# Reading a minibinder's interface with FlgN, variant by variant

The starting design was an 87-residue minibinder that laid its second and third helices against a helical face of FlgN, a protein from Bacillaceae. All the structures and binding effects described here were predicted by computation, and none was measured in a laboratory.

Target sequence: MSIKAITQLIERLFEIHEQLYHLAVDKLEPIKKGDMKALEQIVREESKLAHKLQTTEMLRQKVVRTYLFEQGEAKEGATMTDVKRYATKEEAEKLELLQQQLLDYAQKLKQQNELNQDLIAESLRFVNLSLDLMVPHQEDVSYHPHEHEDRPIGNGRSIFDSKA

Starting design: SLAERYKEEVREVVQEGRQEIERAVKRVLEDESSSEIEKGSARMKLEEFLELEELTLAKLRGPGPMGREDAEEIIREFREGLAIIMS

Co-folded model of the target and the binder:
Amino acid sequence: MSIKAITQLIERLFEIHEQLYHLAVDKLEPIKKGDMKALEQIVREESKLAHKLQTTEMLRQKVVRTYLFEQGEAKEGATMTDVKRYATKEEAEKLELLQQQLLDYAQKLKQQNELNQDLIAESLRFVNLSLDLMVPHQEDVSYHPHEHEDRPIGNGRSIFDSKA
Amino acid sequence: SLAERYKEEVREVVQEGRQEIERAVKRVLEDESSSEIEKGSARMKLEEFLELEELTLAKLRGPGPMGREDAEEIIREFREGLAIIMS
Repeated sequence: MSIKAITQLIERLFEIHEQLYHLAVDKLEPIKKGDMKALEQIVREESKLAHKLQTTEMLRQKVVRTYLFEQGEAKEGATMTDVKRYATKEEAEKLELLQQQLLDYAQKLKQQNELNQDLIAESLRFVNLSLDLMVPHQEDVSYHPHEHEDRPIGNGRSIFDSKA
Repeated sequence: SLAERYKEEVREVVQEGRQEIERAVKRVLEDESSSEIEKGSARMKLEEFLELEELTLAKLRGPGPMGREDAEEIIREFREGLAIIMS
């Protein structure tokens, strides 16, 4: 097991997050227009990338564990900080850069997904209000406004946890 | 159906990969010159493979018919993962 293999896996994680971010941005117009066909296509591509992300993160965690075991460490909480102790200066600097880039895109993806969720919730409230005005009934049916729930999309526990 | 044939192709590639890593691990464990670190590493790589296998096969249980491009991508990702594990 090598630092090169770990670096390649982090590069793939970055690329997957970048692609997920762009898909999340591409959702805005279909959501606004109610274009369910276009939205469905984006969601299918998103699901394929989410599965790829899950496999890639599993490999990164396992490869880090195996690498550190081969260096003579039996530490249960294997981390990228531990890996950098055995890296050259150049390798450690590349890993730090990639980790920061990955963090930046993970934050952008999270923010975009929250925006998309807010837009969907707002559209749903409008439909519910319209139905309420159209349906005459004796008792007021109390609709609690659907509060937008901040849900992490994808695995919210990334390589930036203290446990690699 | 074509979808089932593509899924079976994925299963065959995974089975071949399983045989490959099992042979490689067995060679390390049975080699008298292998260190305890080398043997431990080999066992960890087999554990890594079993999880890769599970995640790969789970992709076959998804909704909708599997196309040729879907199966080819799954196989490519699996082979890349196996190569990393065995490196």

The binder's second helix ran along the target from E70 to Q54, with binder residues M44 and L55 providing nonpolar contact amid several polar side chains. Its third helix formed salt bridges from D70 to the target's K48 and from E80 to the target's R12, while I84 and I85 rested on the target's L9 and L59. Each variant was compared with the parent sequence, meaning the best design up to that point.

## K to R at position 59

Binder K59, on the second helix, only grazed the target's H51 and T55. Replacing it with arginine was expected to hurt binding badly. The variant could not be placed on the target with confidence, so it offered no new contacts to inspect. Arginine keeps the positive charge on a broader tip, and the old contacts did not explain so large an effect.

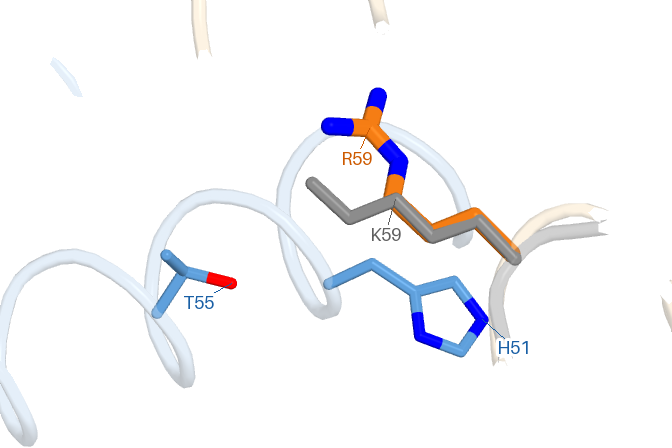
K to R at binder position 59, laid onto the parent's pose, with the old side chain in gray, the new one in orange and target H51 and T55 in blue. Only one of the repeated predictions is pictured each time, with dashes for its possible hydrogen bonds; the text follows the consensus of the predictions, so the two can differ.

## E to D at position 80 and I to V at position 84

This variant shortened two side chains on the binder's third helix: E80, which paired with the target's R12, and I84, which touched its L9. Together the substitutions were expected to hurt severely, and no reliable pose emerged. Both contacts may have depended on reach, though neither substitution was tested alone.

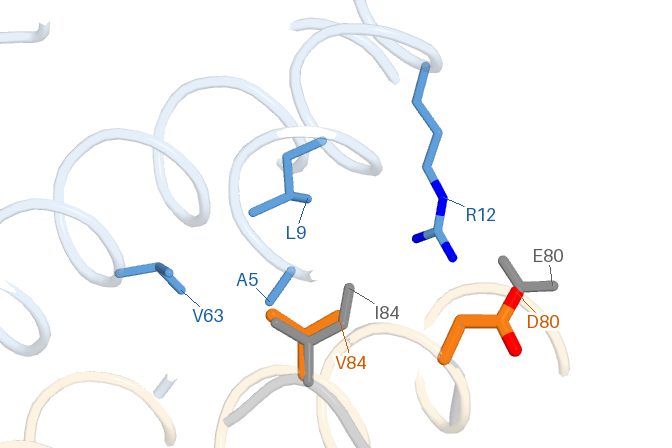
E to D at position 80 and I to V at position 84, overlaid on the parent's pose beside target A5, L9, R12 and V63.

## M to L at position 44 and K to R at position 59

Binder M44 lay across the target's R65, T66 and F69. It became leucine, while K59, near the target's H51 and T55, again became arginine. The prediction was far worse than for the parent sequence, with the binder's placement uncertain. Branched leucine might fit less easily than flexible methionine, but arginine alone had already caused a large drop.

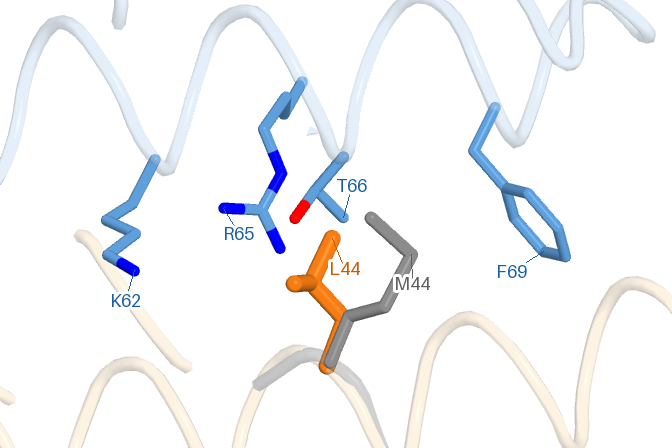
M to L at position 44, superimposed on the parent's pose with target K62, R65, T66 and F69.

## D to Q at position 70

Glutamine replaced the binder's D70, the salt-bridge partner of the target's K48. This was expected to hurt a great deal, and the complex had no dependable structure. A neutral amide can hydrogen-bond to lysine but cannot form an ion pair, so the negative charge probably mattered.

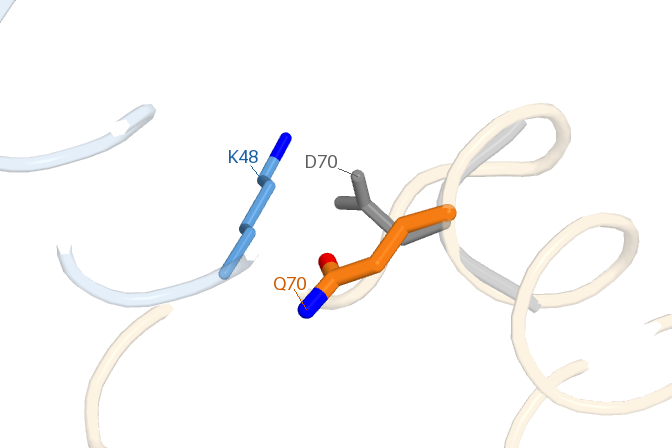
D to Q at position 70, laid onto the parent's pose next to target K48.

## S to T at position 41

Binder S41 sat against the target's E70 and formed a hydrogen bond with it. Threonine retained the hydroxyl and added a methyl group. Predicted binding fell sharply, leaving no trustworthy pose. The methyl may have crowded a close contact, or the branched side chain may have suited the helix poorly.

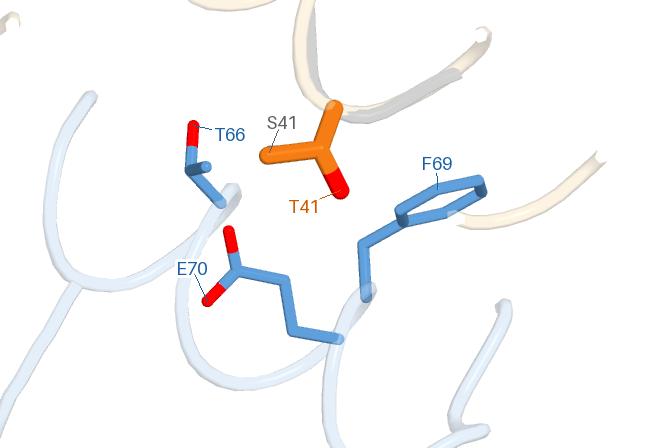
S to T at position 41, shown on the parent's pose with target T66, F69 and E70.

## G to W at position 40 and E to Y at position 51

Aromatic rings replaced binder G40, which brushed the target's F69, and binder E51, which lay against the target's M58 and paired with its K62. The combination was expected to hurt considerably. With the docking uncertain, added bulk and loss of the ion pair both remained possible causes.

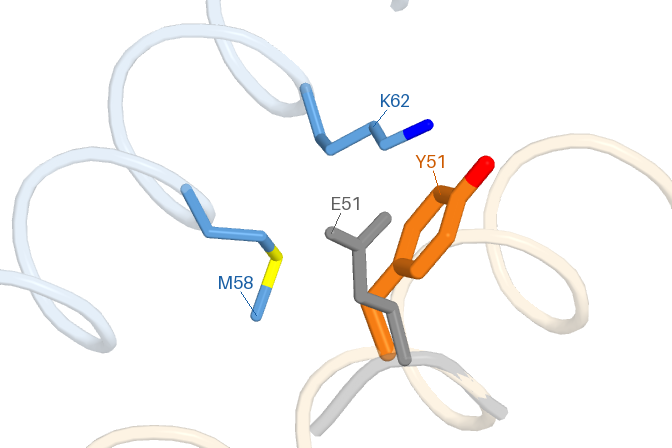
E to Y at position 51, overlaid on the parent's pose near target M58 and K62.

## E to Q at position 77

Binder E77 leaned on the target's K52, and glutamine kept nearly the same shape without the charge. A large loss of binding was predicted, and the variant found no convincing placement. The result suggested that an acid was useful near this lysine, even though the starting model showed no salt bridge there.

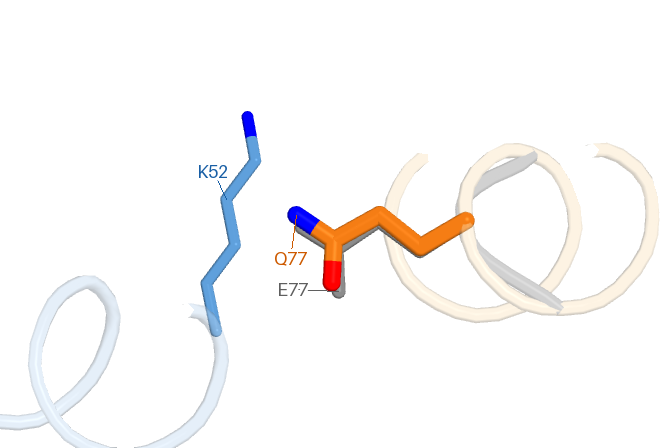
E to Q at position 77, placed on the parent's pose beside target K52.

## I to E at position 37 and L to F at position 52

On the binder's second helix, I37 rested on the target's E70, and L52 made faint contact with the target's T55 and M58. Changing them to glutamate and phenylalanine was expected to hurt substantially.

In the model, F52 settled against the target's T55, M58 and L59, while E37 only skimmed its F69. Binder S41 gained contact with target F69, and binder E77 formed a salt bridge with target K52, but binder L55 and E80 lost their packing against target T55 and R12, respectively. Repulsion between E37 and the target's E70 was one plausible cause, and displacement by the larger ring was another. New contacts alone did not make a better design.

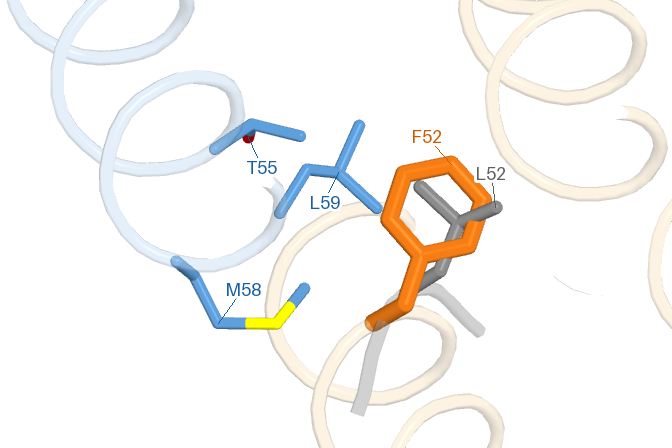
L to F at position 52, with target T55, M58 and L59.

## M to L at position 44 and L to F at position 46

Leucine again replaced binder M44 over the target's R65, T66 and F69, this time with phenylalanine replacing L46, which had no consistent target contact. The pair was expected to hurt heavily and gave no reliable pose. Both variants containing L44 had now fared poorly, which argued for keeping methionine without isolating its contribution.

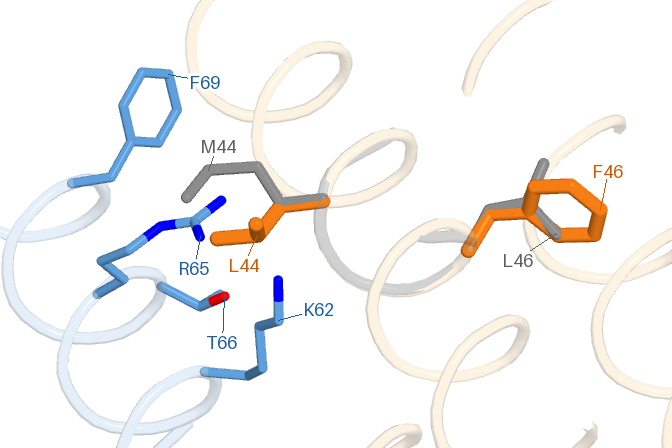
M to L at position 44 and L to F at position 46, laid onto the parent's pose with target K62, R65, T66 and F69.

## E to W at position 51

Binder E51, the neighbor of the target's M58 and K62, was changed on its own to tryptophan. Modelled binding was much poorer, and the arrangement of the complex was doubtful. Like the earlier tyrosine, tryptophan put a bulky neutral ring where an acid had met a lysine, which suggested a preference for the slimmer, charged residue.

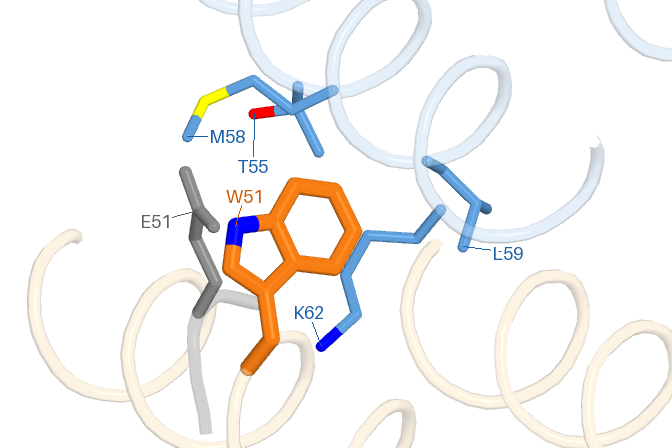
E to W at position 51, with target T55, M58, L59 and K62.

## R to H at position 76 and E to R at position 77

Histidine replaced binder R76, which had no lasting contact with the target, and arginine replaced E77 beside the target's K52. These substitutions were expected to hurt markedly. No pose was secure, but placing a positive charge beside a lysine was a likely problem, consistent with the glutamine result. The histidine's share was unknown.

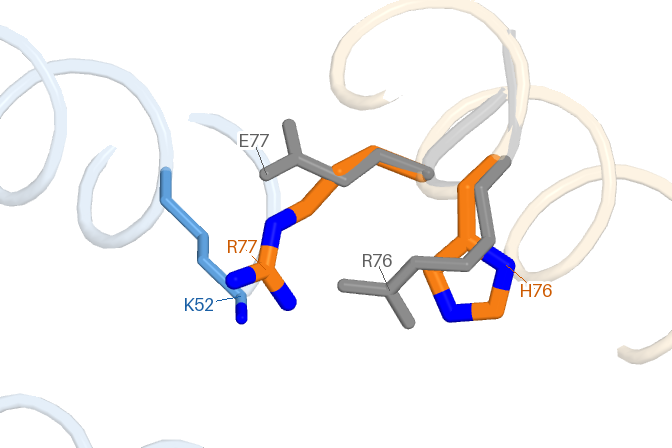
R to H at position 76 and E to R at position 77, overlaid on the parent's pose with target K52.

## K to I at position 45

Binder K45 reached the target's M1 and T66. Isoleucine in its place was expected to hurt greatly, and the binding geometry was unresolved. The shorter, branched side chain may have lacked the reach, or lysine's charge may have been useful. The starting design remained the parent sequence.

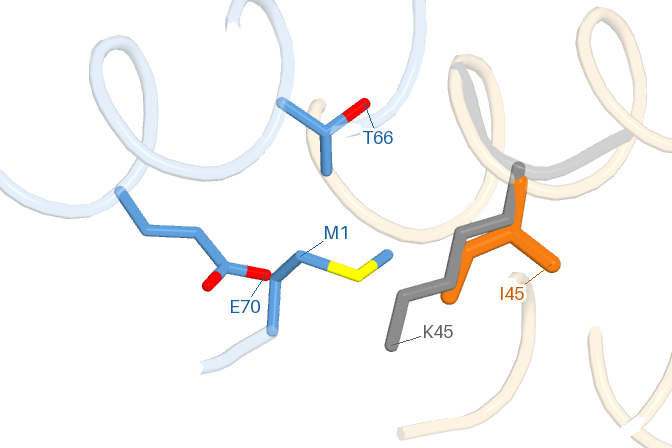
K to I at position 45, shown on the parent's pose with target M1, T66 and E70.

## G to W at position 64 and E to D at position 77

Binder G64, in the loop between the second and third helices, made no regular contact with the target. It became tryptophan, while E77, against the target's K52, became aspartate. The pair was expected to help, and both substitutions entered the parent sequence.

W64 lay against the target's R44 and S47, and D77 formed a salt bridge with K52. The target's R44 also gained a hydrogen bond to the backbone of binder P65 and a salt bridge to binder D70. The broad ring may have steadied that arginine and extended the interface into the loop. Aspartate, unlike glutamine or arginine, preserved the negative charge at position 77. Either substitution, or both, could have supplied the gain.

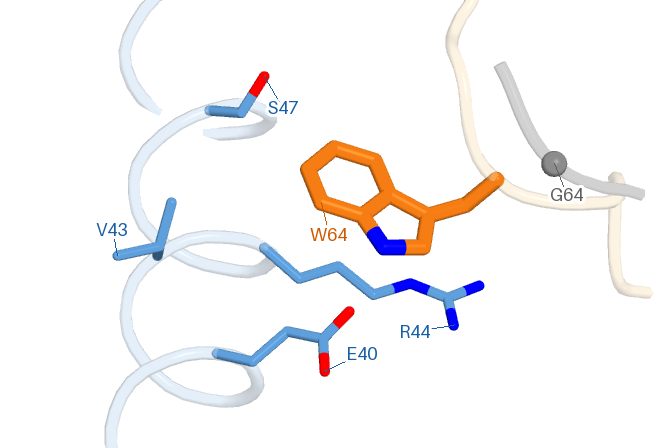
G to W at position 64, with target E40, V43, R44 and S47.

## K to R at position 59, alongside W64 and D77

In the new parent sequence, binder K59 rested on the target's H51. Arginine was tried there again. This time it was expected to help, and it was carried forward.

R59 kept the H51 contact, although it came close to the like charge of the target's K52. Binder W64 gained contact with target V43, while binder E51 lost its salt bridge to target K62. These mixed changes did not clearly explain the gain. Since the same substitution had been very damaging in the starting design, its value apparently depended on its surroundings, perhaps on a better-anchored loop nearby.

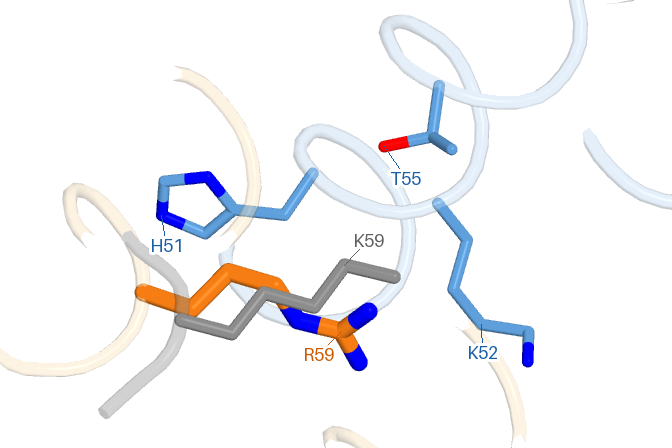
K to R at position 59, with target H51, K52 and T55.

## E to T at position 48

Binder E48 now lay against the target's K62 and formed salt bridges with both K62 and R65. Exchanging it for small, neutral threonine was expected to help, and T48 joined the parent sequence.

Threonine still touched K62 but gave up both ion pairs. Binder E51 regained its bridge to K62, and W64 lost contact with target V43. Binder E47, E48 and E51 had formed a cluster of acids, so removing one may have eased repulsion and competition for the same lysine.

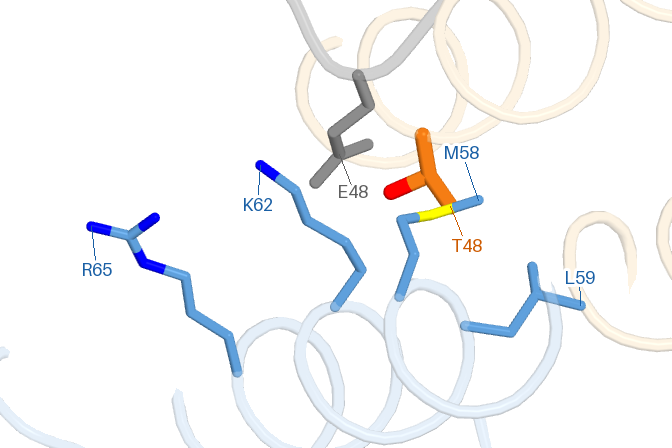
E to T at position 48, with target M58, L59, K62 and R65.

## I to L at position 84

Binder I84, in contact with the target's L9, was changed to its isomer leucine. This was expected to make little difference, so the parent sequence kept isoleucine. L84 touched the target's A5 as well as L9. The site seemed to accept either shape at this size, whereas smaller valine had been tried only with another substitution.

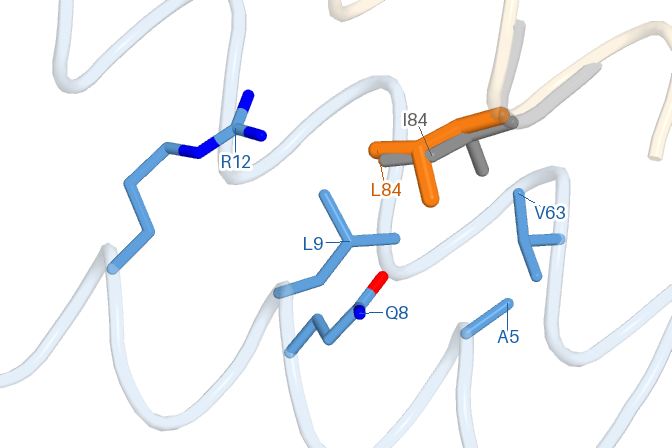
I to L at position 84, with target A5, Q8, L9, R12 and V63.

## The resulting design

The best design carried E to T at position 48, K to R at position 59, G to W at position 64 and E to D at position 77. It was predicted to bind far better than the start, with a confidently modelled interface.

Final sequence: SLAERYKEEVREVVQEGRQEIERAVKRVLEDESSSEIEKGSARMKLETFLELEELTLARLRGPWPMGREDAEEIIRDFREGLAIIMS

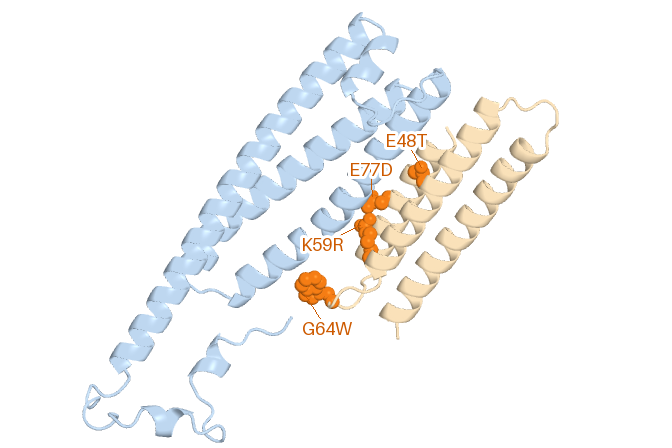
The final complex, with the target in pale blue, the binder in pale orange and the side chains that differ from the start as orange spheres.

## What FlgN wants from a binder

The predictions favored acids along the binder's third helix, facing the target's basic residues. In the final model, binder D70 met R44 and K48, binder E73 and D77 met K52, with E73 supplying the salt bridge, and binder E80 met R12. Nonpolar contact came from binder M44, L55, I85 and either isoleucine or leucine at position 84.

On the second helix, they favored serine at position 41 for the hydrogen bond to target E70, lysine at 45, and small, neutral threonine at 48 beside a glutamate at 51 that paired with target K62. Tryptophan at loop position 64, against target R44, was favored together with D77, and arginine at 59 only once that pair was present.

The predictions argued against removing the negative charge at binder positions 70 or 77, placing large rings at 51, or introducing threonine at 41 or isoleucine at 45. Shortening 80 and 84 together, combining E37 with F52, and both variants with L44 were also disfavored. Even chemically similar replacements could be costly, so each needed judging in the sequence that would carry it.